The target is a DUF3574 domain-containing protein from Cyanobacteriota, possibly just one domain of it.

Target sequence: MTLLQKSLNSLSLAGLLFLVPADTNTFFYTQSLPTPTQNSSEKILTKDELYFGLSKPGGKMVSEVEWQQFLNRVITPRFQQGLTVMDAYGQYLNSSGKMTREKTKLIILIYENSPRKNHMIEEMISSYKQTFQQESVLRVTSTVKVSF

Starting minibinder: SNEFLNLSLEEENKIPEDVYAFLEELKKMGKISDKELQKQLDELEKYLRKNYPELTDEEIAMIKKFVETNYKASQ

Backbone model:
């Protein structure tokens, strides 16, 4: 099985229903036509919670201006139907037993799971870490039922 | 363009979804030789020309570079 064949199979029912190693078939035709859905007001989606720490090396902070530029130029254009932004704190004991707090922006994303969406989120995280000298961004992924 | 990211949103929007799935599968192969990587990129190009005839040569080159860059960064 070629790598392309494996990648097309991974776009199957778990992610996508159409596909297809070059043959037109019933699955592809079905996905090309509108299919009536039952309970169209309820959907199963993916929820990400992203914890963007605001501390920088040397006791410096990601400013509100810097945060808003990243949010508006990177996150919002890729999640145009909406996202949630919250001010938060991370809190933990360091290796010396001292209480440590870090101001944090929590982003909630709710979206249809796909390889593309996952790549976009990974790129956003990687860009944030490089731009603001962060060691990590906590990403928590769950499956949720939503109603509109 | 977006100063935070390598590709603009417009460029990202031109990349077919199955290319992202292909990239995920390529990453699962782990470290491979440059020869094997080139073979996989050639197979991807052949697939794109067959299934996305509207893509230009420049767009196909951009997609191949995108896949190569992201695979190598993951290693």

All the structures and binding effects here are model predictions, and experiments might show something different.

We begin with Y20F in the binder's second helix, where Tyr20 lies against the target's Pro115, Arg116 and His119. The swap is predicted to strengthen binding, so this design becomes the parent. Phe20 keeps the same partners, while binder residues 12 and 15 gain backbone hydrogen bonds to target Arg116. Perhaps the ring settles better without its hydroxyl, which is costly to bury.

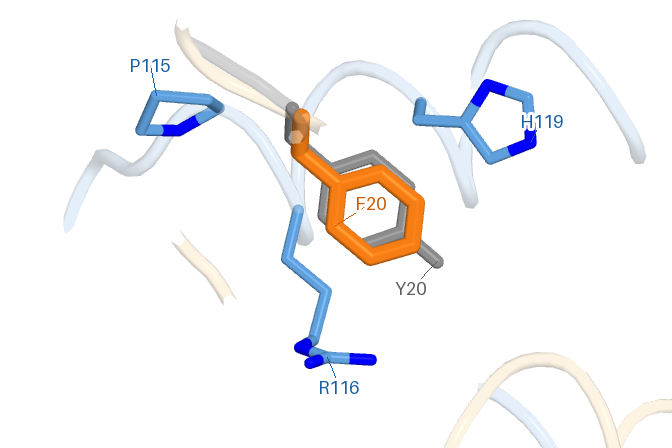
Y20F beside target Pro115, Arg116 and His119, with the old side chain gray, the new one orange and the target's residues blue. In every panel, a dashed line is a polar contact in that particular model; some don't hold up in repeat predictions, and the text doesn't count them.

Next comes E24D, in the same helix. Glu24 rests on target Pro115 and hydrogen-bonds to Asn118. Predicted binding weakens, and the parent stays. Asp24 only grazes Pro115 and loses the hydrogen bond, probably because it is one carbon too short.

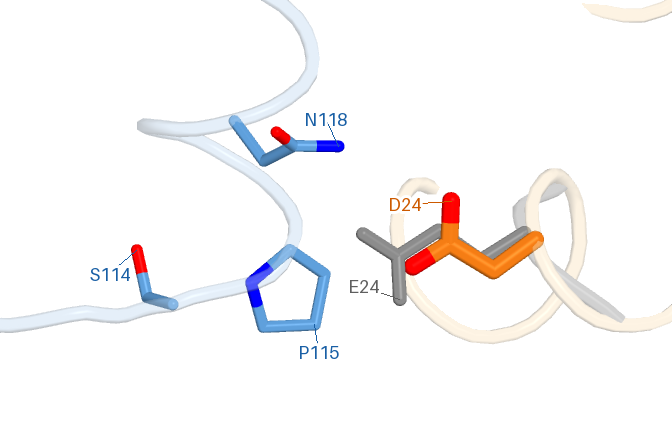
E24D with target Ser114, Pro115 and Asn118.

Round three combines A21L, L23T and E43W. Binder Ala21 nestles among target Ser7, Leu11 and Pro115, while Leu23 brushes target His119 and Glu43 brushes target Leu4. Together the swaps are predicted to weaken binding greatly, and we drop them. The binder shifts: Leu21 keeps only Leu11, Thr23 has no lasting partner, and Trp43 meets target Gln5 and Leu8. Leucine may crowd the space that alanine filled, though we cannot separate the three effects.

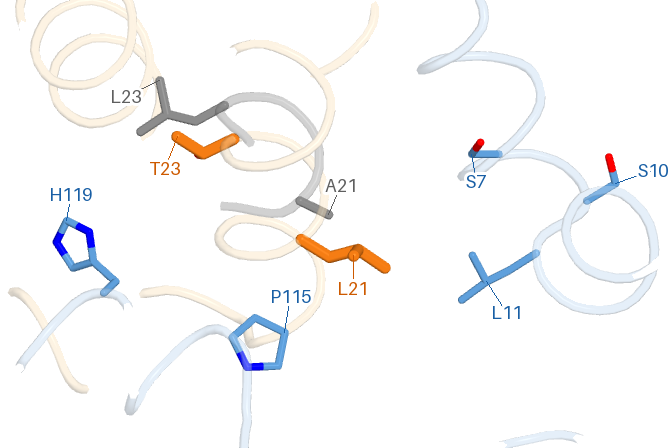
A21L and L23T with target Ser7, Ser10, Leu11, Pro115 and His119.

Now we take L5K, E12L and F22L. In the binder's opening loop, Leu5 touches target Glu123. Glu12, in the first helix, sits near that same negative charge and makes its backbone bond to Arg116, while Phe22 covers target Leu3 and Leu4. Predicted binding is far weaker, so the parent stands. The model cannot place this variant reliably. Lost nonpolar surface at binder positions 5 and 22 could matter, but no single swap can be blamed.

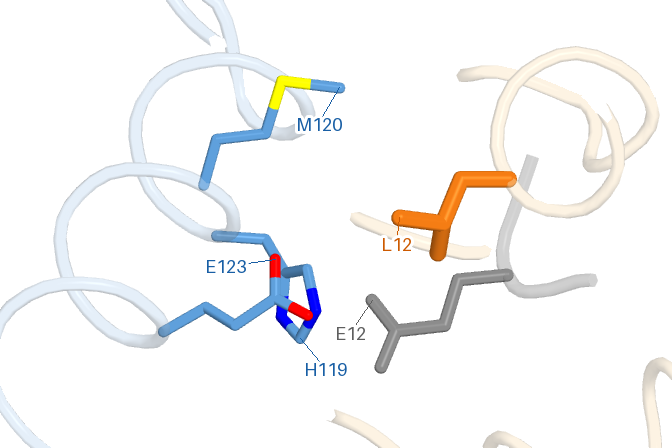
E12L with target His119, Met120 and Glu123.

Round five is F20D, replacing the binder ring that lies on target Pro115, Arg116 and His119. It is predicted to weaken binding severely and is discarded. No dependable binding arrangement emerges. Aspartate might seem a natural partner for arginine, but this patch apparently needs a broad nonpolar face.

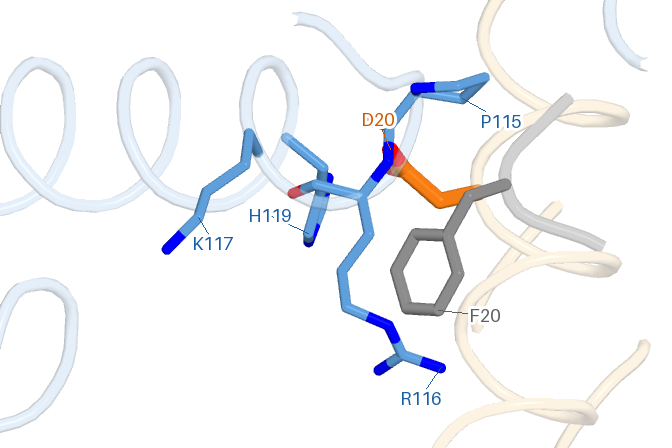
F20D laid onto the parent's pose, with target Pro115, Arg116, Lys117 and His119.

Then come E12W, A21L and Y47W. Binder Glu12 bonds through its backbone to target Arg116, Ala21 sits by Ser7, Leu11 and Pro115, and Tyr47, in the third helix, leans on target Leu4 and Leu8. The model predicts much weaker binding, and we keep the parent. The variant's placement is uncertain. All three side chains grow, so crowding is plausible, and A21L has now appeared in two losing sets without being tested alone.

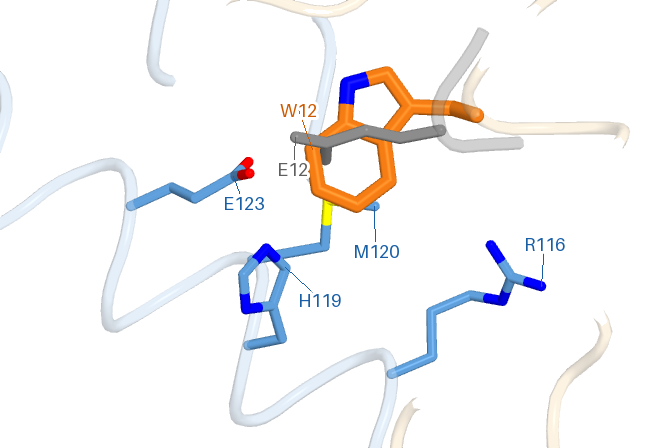
E12W laid onto the parent's pose, with target Arg116, His119, Met120 and Glu123.

Round seven makes I15E, in the loop between the binder's first two helices. Ile15 hydrogen-bonds to target Arg116 through its backbone. The swap is predicted to weaken binding sharply and goes no further. There is no trustworthy pose to inspect, and the contacts do not explain the loss, since glutamate has the same backbone. Isoleucine may help hold the loop in shape.

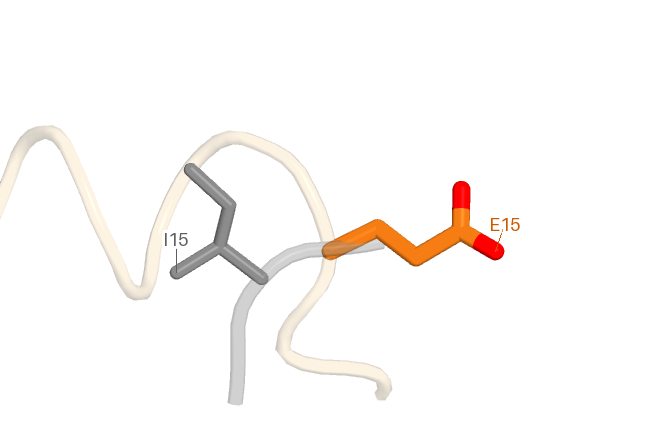
I15E laid onto the parent's pose, with no target residue near enough to draw.

With E17D we return to the second helix. Glu17 forms a salt bridge with target Arg116 and a hydrogen bond to its backbone. Predicted binding strengthens, giving us a new parent that carries Y20F and E17D. Asp17 keeps the salt bridge and gives up the hydrogen bond. A shorter, less flexible side chain may hold the charge pair at lower cost, although the contacts alone do not show why it helps.

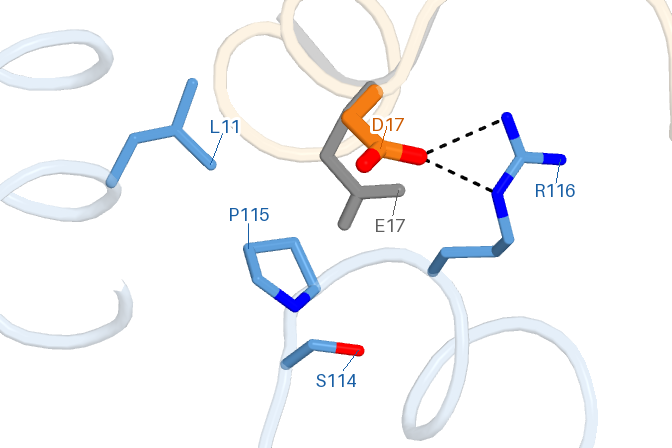
E17D with target Leu11, Ser114, Pro115 and Arg116.

Round nine tries L9I in the first helix, where Leu9 touches target Pro77, Arg78 and Met120. Predicted binding is essentially unchanged, and the parent keeps leucine. Ile9 holds Pro77 and Met120 but loses Arg78, which suggests some freedom of shape among similar nonpolar side chains.

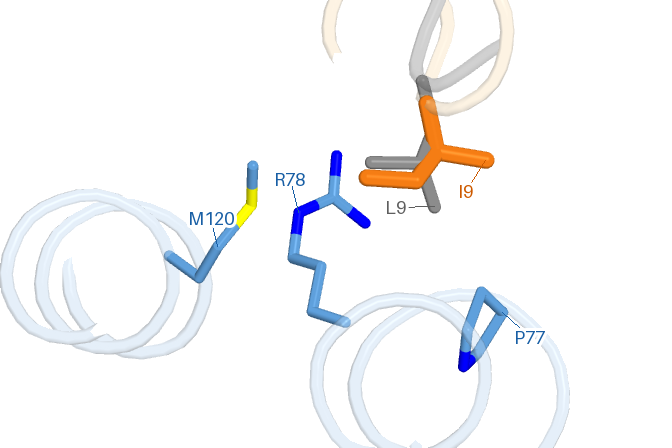
L9I with target Pro77, Arg78 and Met120.

Now consider S1M, L9E and E24K. Binder Ser1 has no regular partner, Leu9 lies on target Pro77, Arg78 and Met120, and Glu24 engages target Pro115 and Asn118. This set is predicted to weaken binding substantially, and we leave it behind. In the shifted pose, Met1 remains free, Glu9 keeps only Pro77, and Lys24 skims Pro115 without the bond to Asn118. The losses at positions 9 and 24 could each contribute.

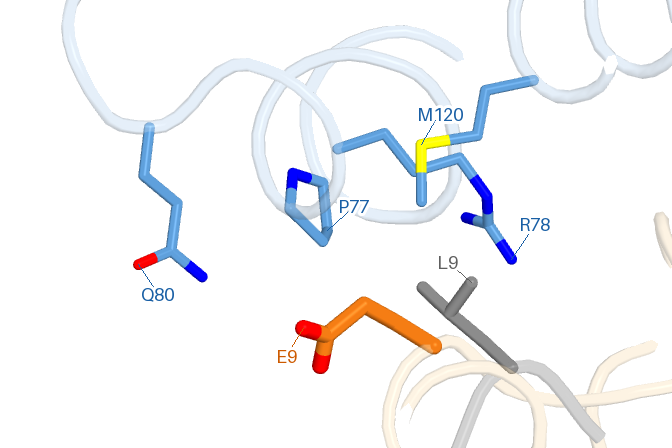
L9E with target Pro77, Arg78, Gln80 and Met120.

Round eleven is F20Y, restoring the hydroxyl to the binder ring against target Pro115, Arg116 and His119. Predicted binding becomes far weaker, so Phe20 stays. Tyr20 touches the same residues, but the binder moves and its Leu9 leaves target Met120. As in round one, the site seems to prefer a ring without a polar tip.

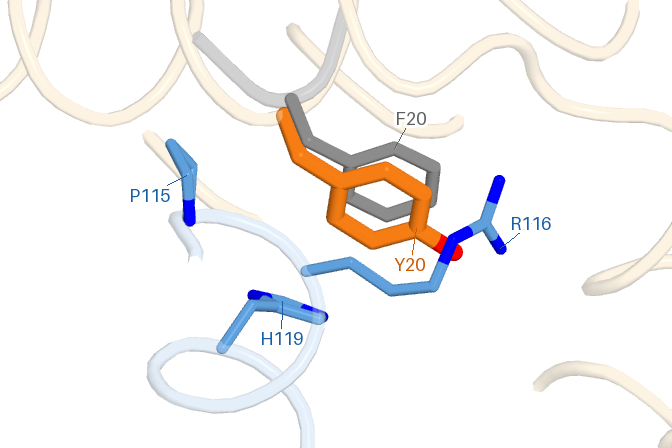
F20Y with target Pro115, Arg116 and His119.

Next we combine L5F, F22Y and L26N. In this parent, binder Leu5 and Phe22 have no consistent contact, and Leu26 only grazes target Leu3. The combination is predicted to weaken binding and is not kept. Phe5 reaches target Glu123, Tyr22 and Asn26 find no stable partners, and binder Asn70 leaves target His119 as the pose moves. These contacts point to no clear cause.

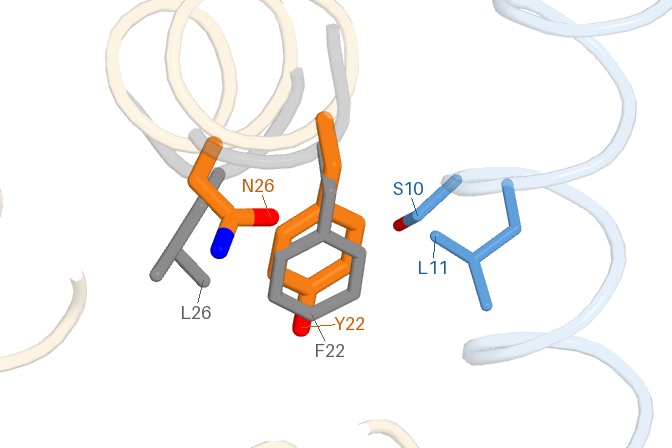
F22Y and L26N near target Ser10 and Leu11, with the old binder laid onto the new pose.

Round thirteen, L9K, again replaces the binder leucine beside target Pro77, Arg78 and Met120. A large weakening of binding is predicted, and the parent holds. Lys9 keeps Pro77 and Arg78 but loses Met120, and the binder repositions. With isoleucine tolerated, the likely trouble is a positive charge on a partly greasy patch next to an arginine.

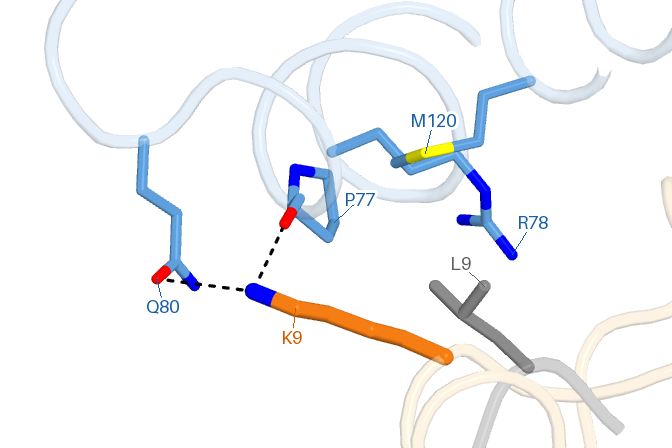
L9K with target Pro77, Arg78, Gln80 and Met120.

We turn to F4L, F20W and E25Y. Binder Phe4 has no persistent contact in the parent, Phe20 covers target Pro115, Arg116 and His119, and Glu25 lies along target Lys6. Binding is predicted to weaken drastically, so none is adopted. The model finds no convincing placement. Tryptophan may be too large for position 20, but the accompanying swaps leave that unproven.

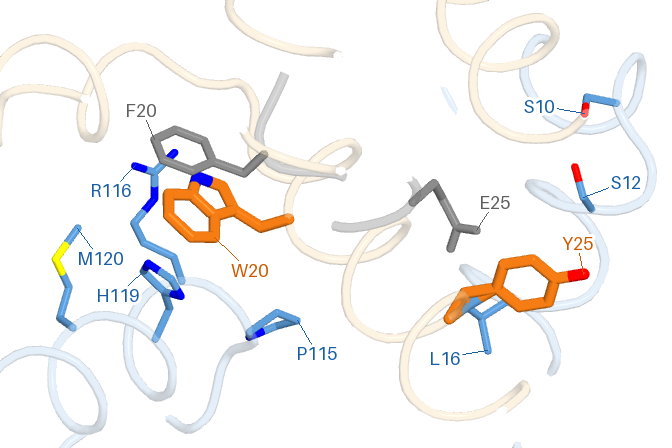
F20W and E25Y with target residues including Ser10, Leu16, Pro115, Arg116 and His119.

Round fifteen makes N70R in the fourth helix, where Asn70 rests against target His119. Predicted binding weakens greatly, and we retain asparagine. Arg70 keeps His119 and adds a salt bridge to target Glu123, yet the pose shifts. Accommodating the long side chain may cost more than the charge pair returns.

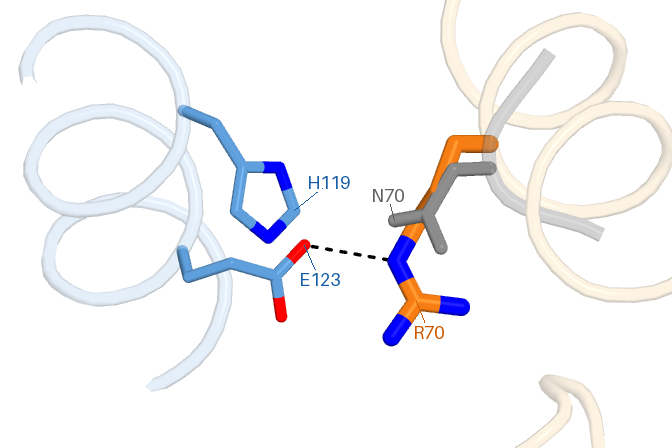
N70R with target His119 and Glu123.

Now take E3Y, E12L and N13D. Binder Glu3 has no settled partner, Glu12 bonds to target Arg116 through its backbone while sitting near the like charge of Glu123, and Asn13 brushes Arg116 and Met120. The trio is predicted to strengthen binding and becomes the parent. In a shifted pose, Tyr3 lies against target Phe70, Arg73, Val74 and Thr131, with a backbone hydrogen bond to Ser127. Leu12 keeps its backbone bond and takes over target Met120 from Leu9, while Asp13 only skims Arg116. Added nonpolar contact and relief of charge repulsion could both help, but no swap earns the credit alone. E12L also belonged to round four's losing set, so context matters.

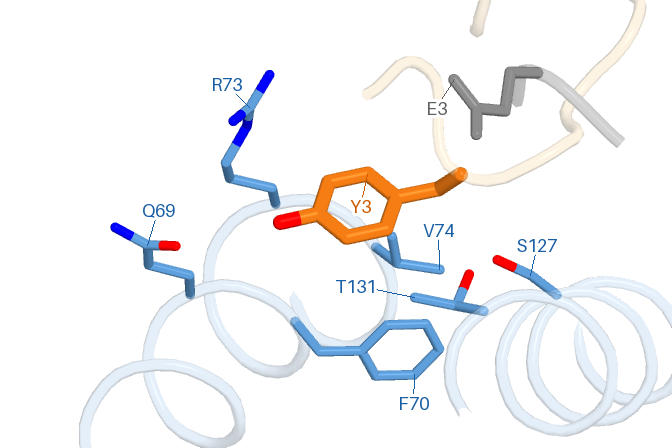
E3Y with target Gln69, Phe70, Arg73, Val74, Ser127 and Thr131, the old binder laid onto the new pose.

That design is the best overall. It carries E3Y, E12L, N13D, E17D and Y20F, has a confidently modelled interface, and is predicted to bind far more strongly than the start.

Final sequence: SNYFLNLSLEELDKIPDDVFAFLEELKKMGKISDKELQKQLDELEKYLRKNYPELTDEEIAMIKKFVETNYKASQ

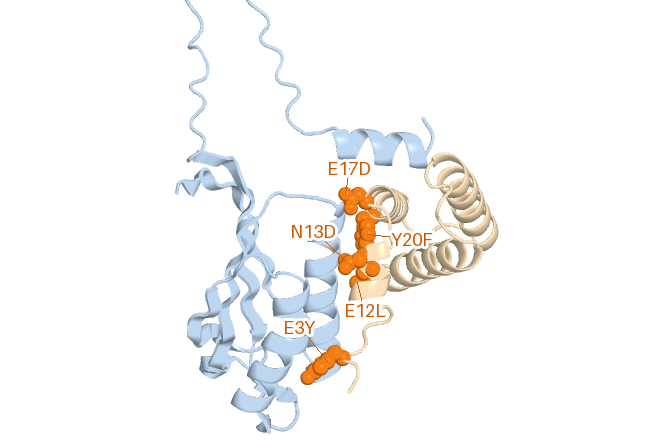
The final complex, with the target pale blue, the binder pale orange and side chains that differ from the start as orange spheres.

So what does this target want? The predictions favor a binder anchored around target Pro115, Arg116 and His119. That means phenylalanine at binder position 20, aspartate at 17 to pair with Arg116, isoleucine at 15 in the loop whose backbone bonds to it, and glutamate at 24 to reach target Asn118. They also favor leucine or isoleucine at binder position 9, beside target Pro77.

With less certainty, because these changed only in groups, they favor tyrosine at binder position 3 against target Phe70 and Val74, leucine at 12 against Met120, and a small residue at 21. Binder Phe22, Leu26 and Tyr47 supply nonpolar cover around target Leu3, Leu4 and Leu8.

They disfavor charge at binder positions 9, 15 and 20, a hydroxyl on the ring at 20, a shorter acid at 24, and arginine at 70, even though it makes a salt bridge.